# Fitting a nanobody to a strand edge and its neighboring helices

An exposed strand offers backbone hydrogen bonds to a partner that can line up beside it, while a helix presents mostly side chains, here a mixture of oily and acidic ones. This site on a DUF3768 domain-containing protein from uncultured Tateyamaria sp. has both, so a binder must reconcile backbone geometry, nonpolar packing and charge in a small area.

Target sequence: MPDKATQIIQDANDRFRRGEPGILGQIVLTLGIAGTLEETGGAPLDVIAIVQAFDTFTEDDGPYGTHEFGSFQFAGEACFWKIDLYDNRLECGSPEATDLSKTTRVLTIMLASEY

Starting nanobody (VHH): DVQLVESGGGLVQPGGSLRLSCAASGRISSNNGMGWFRQAPGKEREFVVAIIGGRTRRDAVSLEGRFTISRDNAKNTVYLQINSLRPEDTAVYYCASLSGAIYNGGRLRYVPEYWGQGTLVTVSS

Predicted structure:
């Protein structure tokens, strides 16, 4: 079983990725993703919904089991999503990753070629 | 670093048209997005239109269809065509390079990285 800190972080990451309220953060699309949406006539929610529904974590996807990264396909392109944990000013890493009141998440969706 | 220089502003009559230019110098990635923003007196700077992605000629259209962005990659220049000008279009117009977009409320808010100095458009009343 993952330790308590890992489970706290994983739960918050999953809740944030799924769009649940109460978790501080923002969603960022890279220019590669935005360009793909423009070229295909898609809406931002088209790609975000795929990430919200993501559930194919493997033992090899992340060294810490926190559900902070995943790979997926969108519009025929290989893509990644990741969650980074920052302090509330978005300047440095979170001072305490398990403390939601001190942590702001950034979910970034990108083309694999941008990683 | 990237340096952006807008030009083409001036005084115009209502109903007229104007074409703004944004010349870029320095190295810009071929995947960089470019956008136009404007700031009317006493107002916050607001997004107008952006062009993102490919090198094929493609126009993006802002709300109401009066603002059209285009790009000439050979000249490293982005244009803003403004048609059917109204007094409320009076503003300083800025071009910007974009680094990405924040998803907010079903829409993308593009994130500027480098800004030009701006060019003033005045529409007489």
């Amino acid at each position: 079983m993952p330790d308590k800190a890992t489970q706290i972080i994983q739960d918050a990451n999953d809740r944030f990725r799924r769009g649940e309220p109460g978790i501080l953060g923002q969603i960022v699309l890279t220019l590669g993703i935005a360009g793909t949406l423009e070229e295909t006539g898609g809406a931002p929610l088209d790609v975000i919904a795929i990430v919200q529904a993501f559930d194919t974590f493997t033992e090899d996807d992340g060294p810490y089991g926190t559900h902070e990264f995943g790979s997926f396909q969108f519009a025929g392109e290989a893509c990644f999503w990741k969650i980074d944990l920052y302090d509330n000013r978005l300047e440095c890493g979170s001072p305490e990753a398990t403390d939601l009141s001190k942590t702001t998440r950034v979910l970034t969706i990108m083309l694999a070629s941008e990683y | 670093d990237v340096q952006l220089v807008e030009s083409g502003g001036g005084l115009v009559q209502p109903g007229g048209s104007l074409r703004l230019s944004c010349a870029a110098s320095g190295r810009i990635s071929s995947n960089n997005g470019m956008g136009w923003f404007r700031q009317a007196p006493g107002k916050e700077r607001e997004f107008v239109v952006a062009i993102i992605g490919g090198r094929t000629r493609r126009d993006a259209v802002s709300l109401e269809g009066r603002f059209t962005i285009s790009r000439d990659n050979a000249k490293n220049t982005v244009y803003l065509q403004i048609n059917s000008l109204r007094p409320e279009d009076t503003a300083v117009y800025y071009c910007a390079s974009l680094s990405g977009a924040i998803y907010n409320g079903g829409r993308l808010r593009y994130v500027p990285e480098y800004w030009g100095q701006g060019t003033l458009v005045t529409v007489s009343s």

Every structure and outcome here comes from computer prediction, with nothing measured in an assay. Residues are numbered sequentially along each chain, without an antibody numbering scheme. Mutations are always in the binder, and each design is compared with its parent, the best design up to that point.

At the outset, the binder's CDR3 runs along target strand Q26–L29, with A101 making a backbone hydrogen bond to L29 and Y103 one to I27. CDR2 lies beside the target helix carrying A34 and E38.

## Design 1: L108M

L108, in CDR3, packs against target L29 and P44. The L108M variant is predicted to bind more weakly than the parent. Methionine keeps P44 but loses L29, which suggests that branched leucine spans these residues better than a slender, flexible chain. L108 stays.

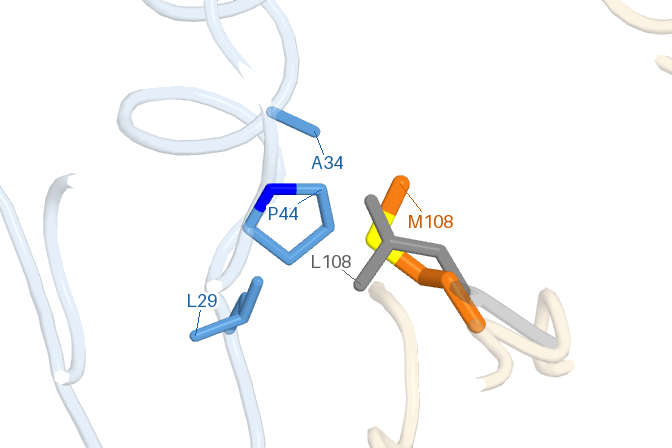
L108M beside target L29, A34 and P44, with the old side chain gray, the new one orange and target residues blue. Throughout, dashed lines are the polar contacts of just the one model drawn; the text goes by what most predictions agree on, which may be fewer bonds.

## Design 2: I102P

I102 rests on target Q26, between the CDR3 residues that hydrogen-bond to the strand. Predicted engagement of the target falls sharply with I102P, and no reliable bound structure emerges. Proline restricts the backbone and lacks an amide hydrogen, so it probably disrupts the shape needed for strand pairing. I102 stays.

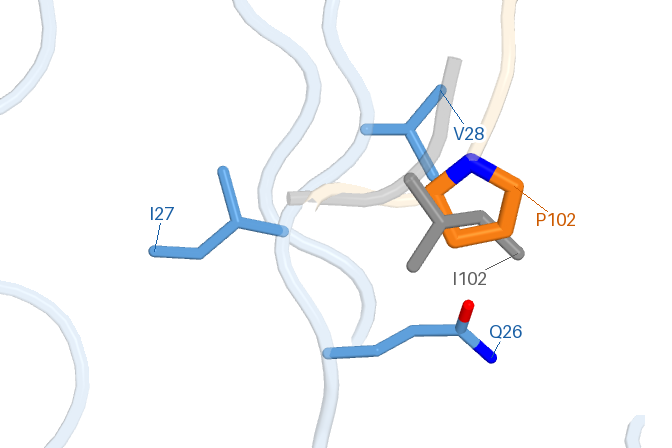
I102P with target Q26, I27 and V28.

## Design 3: S99N and Y110D

In CDR3, S99 grazes target L31, while Y110 lightly touches target A34 and E38. Together, S99N and Y110D severely undermine the modelled interaction, leaving the binder's position uncertain. Aspartate may be repelled by E38, but the paired change cannot assign blame to either mutation. Both are dropped.

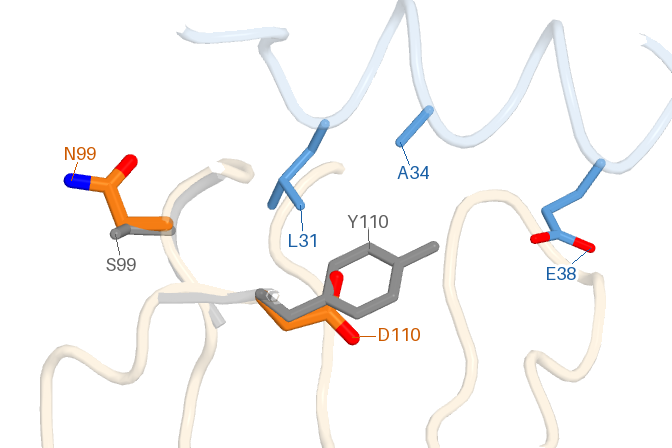
S99N and Y110D with target L31, A34 and E38.

## Design 4: G100N

G100, in CDR3, has no side chain and only brushes target L29 and L31. G100N stabilizes the predicted complex. Asparagine packs against target V28, probably filling space that glycine leaves empty, and it may also make the loop less flexible. This design becomes the parent.

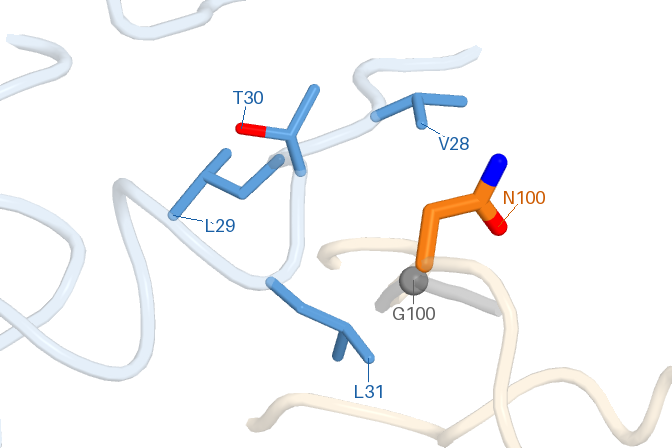
G100N with target V28, L29, T30 and L31.

## Design 5: S99H

S99, at the edge of target L31, now changes alone. S99H is expected to leave the complex about as strong as before. Histidine makes similarly faint contact with L31, so its extra bulk apparently finds little to pack against. The parent keeps serine.

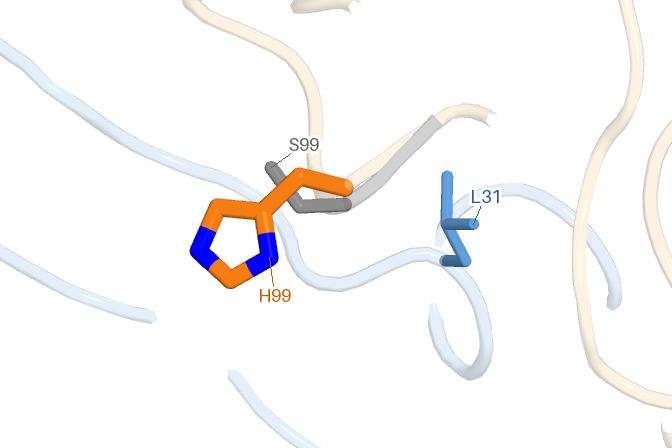
S99H with target L31.

## Design 6: N31V

The binder's N31, in CDR1, makes glancing contact with target L31. With N31V, predicted binding is essentially unaffected. Valine has no consistent contact with the target, suggesting that this position contributes little in this parent. N31 is retained.

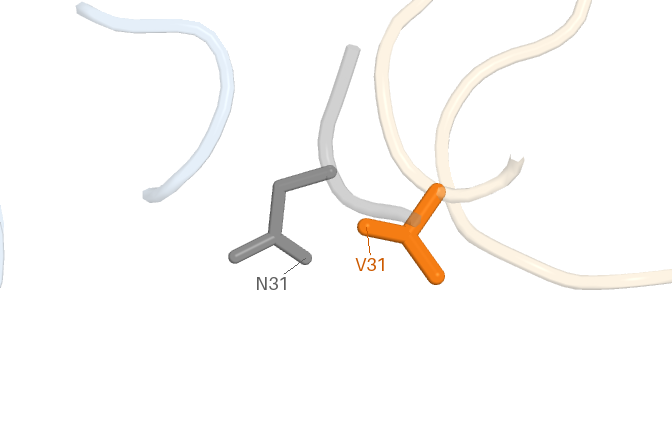
N31V, with no target residue near enough to be drawn.

## Design 7: Y103F

Y103, in CDR3, pairs its backbone with target I27 and lays its ring against I27, P44 and I48. The Y103F variant is predicted to bind about as well as the parent. Phenylalanine preserves these contacts and also reaches target L45. The tyrosine hydroxyl therefore seems dispensable on this nonpolar patch, though removing it brings no clear gain and Y103 remains.

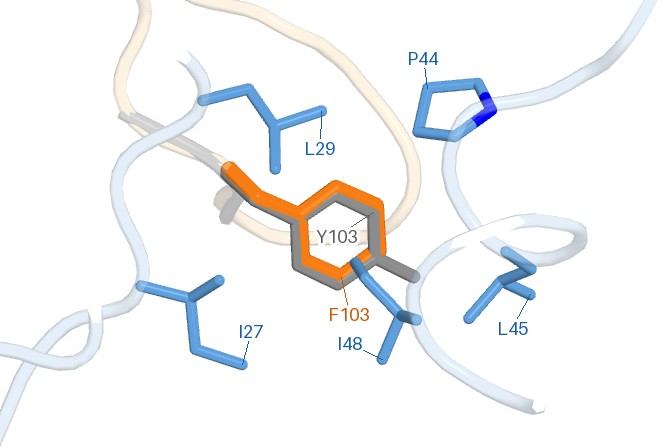
Y103F with target I27, L29, P44, L45 and I48.

## Design 8: N100T

The parent's N100 packs against target V28. Modelled engagement persists at about the same level with N100T. Threonine also rests on V28, so the advantage over glycine probably comes from having a modest side chain here, with no special need for an amide. N100 stays.

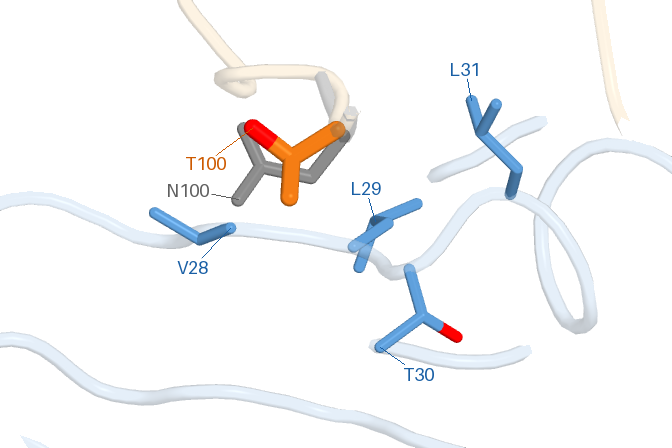
N100T with target V28, L29, T30 and L31.

## Design 9: I52F

I52, in CDR2, sits against the small helical residue A34 of the target. I52F greatly undermines the predicted interaction. The ring contacts target L31, G35 and E38 in place of A34. It may be too bulky to let the helix sit properly, a reminder that touching more residues need not mean fitting better. I52 is kept.

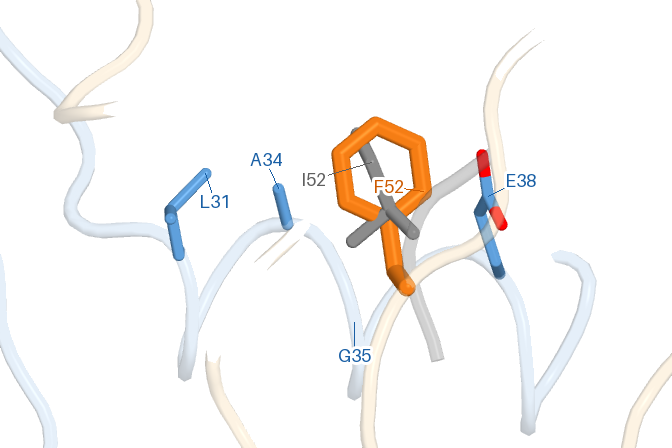
I52F with target L31, A34, G35 and E38.

## Design 10: R55Y

R55, in CDR2, lies against target E38 and E39. R55Y leaves the computed stability of the complex roughly unchanged, although tyrosine only skims E39. Arginine looks like a natural partner for glutamates, but water competes for exposed charges, which may explain why it is replaceable. The parent is unchanged.

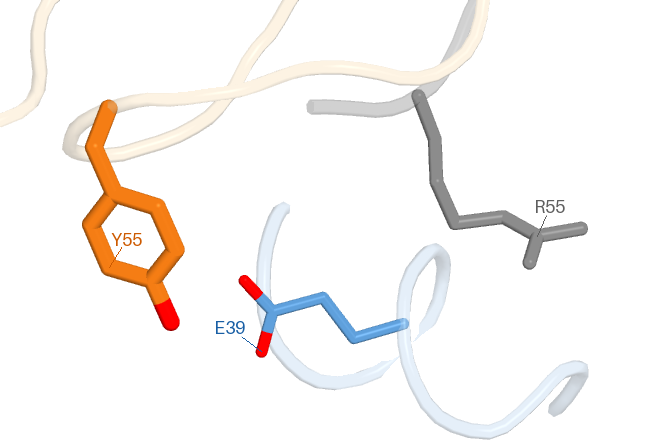
R55Y with target E39, the old binder superimposed on the new pose.

## Design 11: Y103L

Y103 covers the target patch formed by I27, P44 and I48. Y103L is expected to weaken the complex. Leucine keeps the same packing partners and the backbone bond to I27, so no lost contact explains the result. Since phenylalanine is tolerated, a broad, flat ring probably covers this surface better than a smaller aliphatic group. Y103 stays.

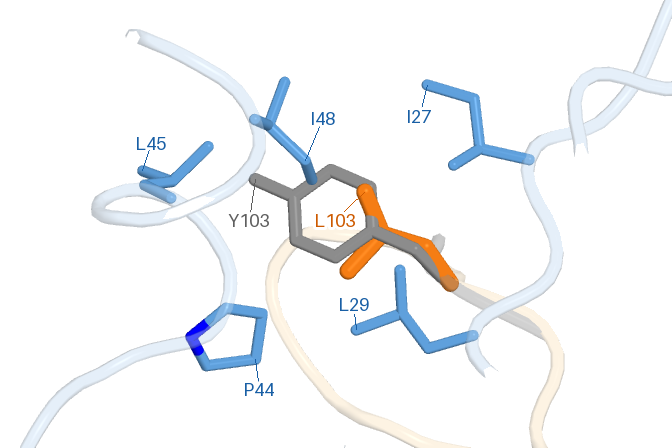
Y103L with target I27, L29, P44, L45 and I48.

## Design 12: R55I and S99K

R55 lies against target E38 and E39, and S99 grazes target L31. With R55I and S99K together, predicted binding improves. The contacts do not explain why: I55 has no stable target partner, K99 only brushes L31, and binder I52 loses its packing on A34. Neither mutation is tested alone, so neither can take the credit. Both pass into the new parent.

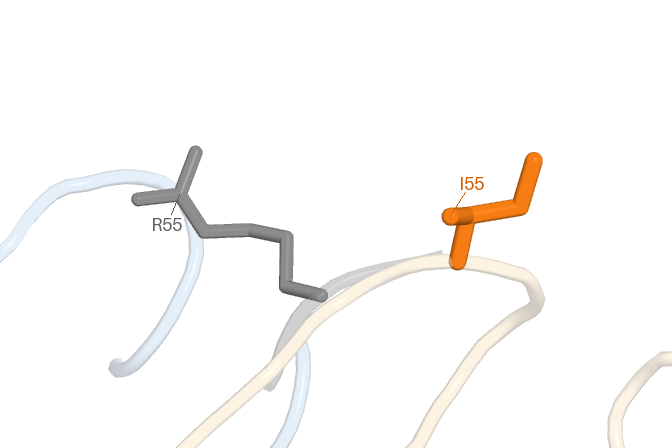
R55I, with the old binder superimposed on the new pose and no target residue near enough to be drawn.

## Design 13: L98P

L98, in CDR3, packs against target L31. The L98P variant is predicted to be roughly equivalent to the parent. Proline maintains that packing, while binder K99 gains a backbone hydrogen bond with L31, binder N31 meets target E114, and I52 returns to A34. Proline is perhaps tolerated because this position lies outside the stretch paired with the strand. The added contacts bring no clear benefit, and L98 remains.

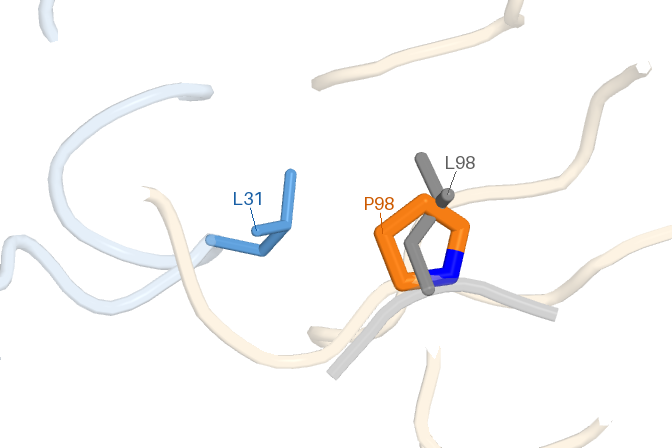
L98P with target L31.

## Design 14: R57A

R57, in CDR2, makes only marginal contact with target E38. Predicted engagement strengthens with R57A. Alanine is also marginal at E38, but binder I52 regains target A34 and binder I55 now packs on target E39. The benefit may be indirect, with removal of a long side chain letting CDR2 settle against the helix. This design becomes the parent.

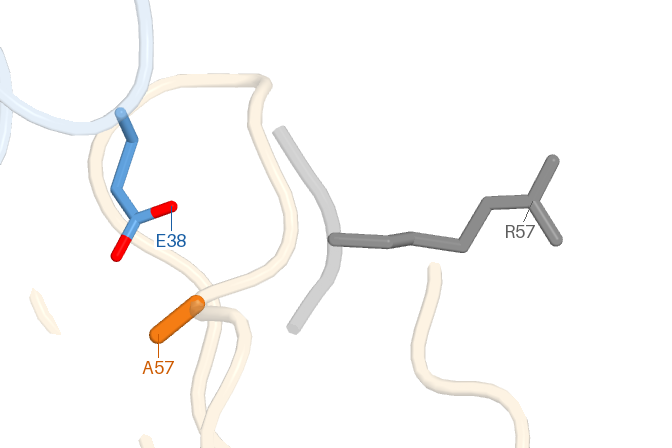
R57A with target E38, the old binder superimposed on the new pose.

## Design 15: T56I

T56, also in CDR2, brushes target E38. T56I leaves the modelled interaction about as strong as before. Isoleucine stays peripheral to E38. Elsewhere, binder Y110 gains packing on target A34 as I52 loses it, and binder R58 loses a backbone hydrogen bond to E38. These shifts may offset one another, and T56 is retained.

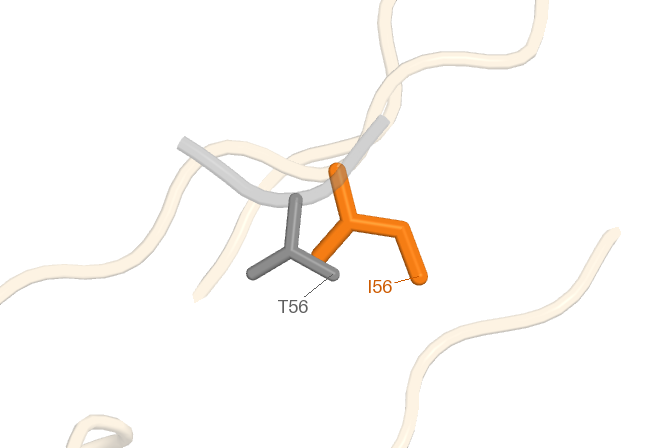
T56I, with no target residue near enough to be drawn.

## Design 16: Y110R

In the current parent, Y110 of CDR3 packs against target L31. Y110R strongly destabilizes the predicted complex, and no dependable binding arrangement is found. Although target E38 is nearby, any attraction to it apparently cannot make up for losing the tyrosine ring against leucine. Y110 stays.

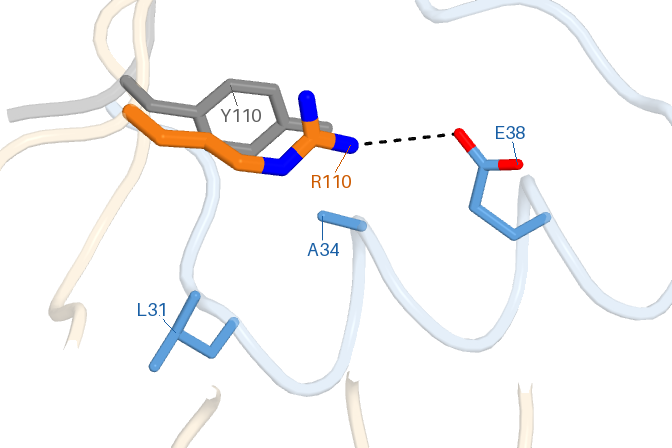
Y110R with target L31, A34 and E38.

## Design 17: Y110H

Here Y110, resting on target L31, is exchanged for another aromatic residue. Y110H is expected to weaken the complex greatly, and the binder cannot be placed with confidence. Histidine is smaller and more polar, so a ring alone seems insufficient, and size and nonpolar area probably matter. Tyrosine is kept.

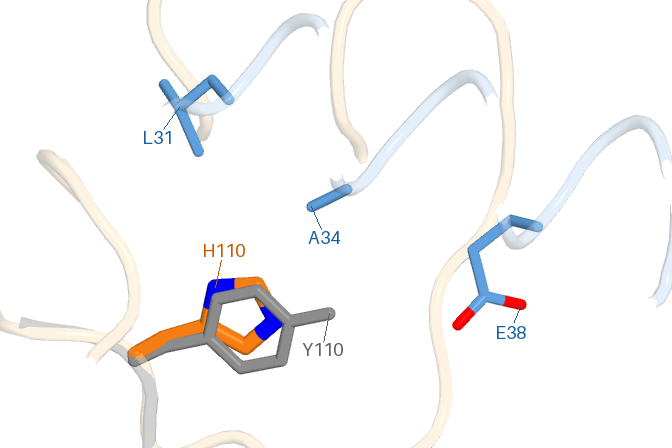
Y110H with target L31, A34 and E38.

## Design 18: Y110K

Lysine now replaces Y110 at its contact with target L31. With Y110K, predicted binding suffers badly, and no trustworthy bound structure results. As with arginine and histidine, the likely loss is tyrosine's broad packing surface, which may also support the shape of CDR3. The mutation is dropped.

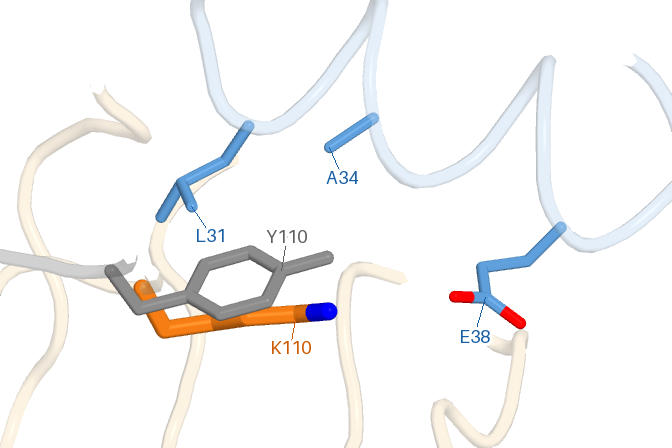
Y110K with target L31, A34 and E38.

## What this target wants from a binder

The best design overall is design 14, which carries R55I, R57A, S99K and G100N. It is predicted to bind far better than the starting nanobody, with a confidently modelled interface.

Final sequence: DVQLVESGGGLVQPGGSLRLSCAASGRISSNNGMGWFRQAPGKEREFVVAIIGGITARDAVSLEGRFTISRDNAKNTVYLQINSLRPEDTAVYYCASLKNAIYNGGRLRYVPEYWGQGTLVTVSS

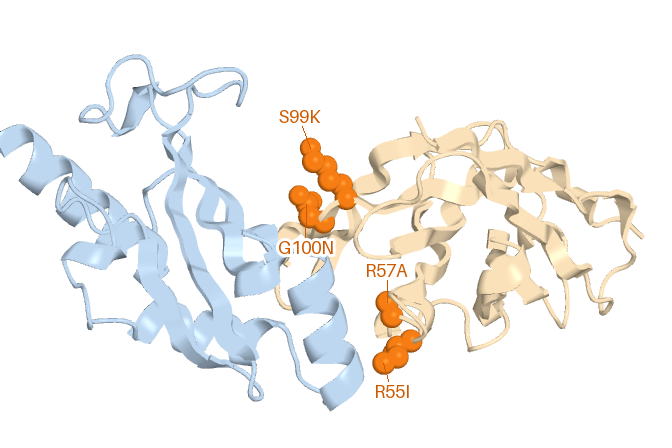
The whole final complex, with the target pale blue, the binder pale orange and side chains that differ from the start shown as orange spheres.

The predictions favor a CDR3 that pairs with the target strand, through backbone bonds from A101 to L29 and from Y103 to I27. Around that pairing, they favor a modest side chain such as asparagine or threonine at binder position 100 against target V28. Position 103 does best with tyrosine or phenylalanine over target I27, P44 and I48, and position 108 with leucine across target L29 and P44.

On the helix, the favored design surrounds target L31 with binder N31, I52, L98 and Y110, and I52 also meets A34. Tyrosine is preferred to every replacement tried at 110, although other large nonpolar residues are untested.

Near the target's glutamates, positive charge is not automatically helpful. Alanine is favored over arginine at binder position 57, and I55 packs on target E38 and E39, although it arrives together with K99 and its own contribution is unknown. Binder R58 supplies a salt bridge to E38 and hydrogen bonds to E38 and the G42 backbone, but is never varied.

The predictions argue against proline at binder position 102, a bulky ring at 52, leucine at 103, methionine at 108, and charged or smaller polar replacements for Y110.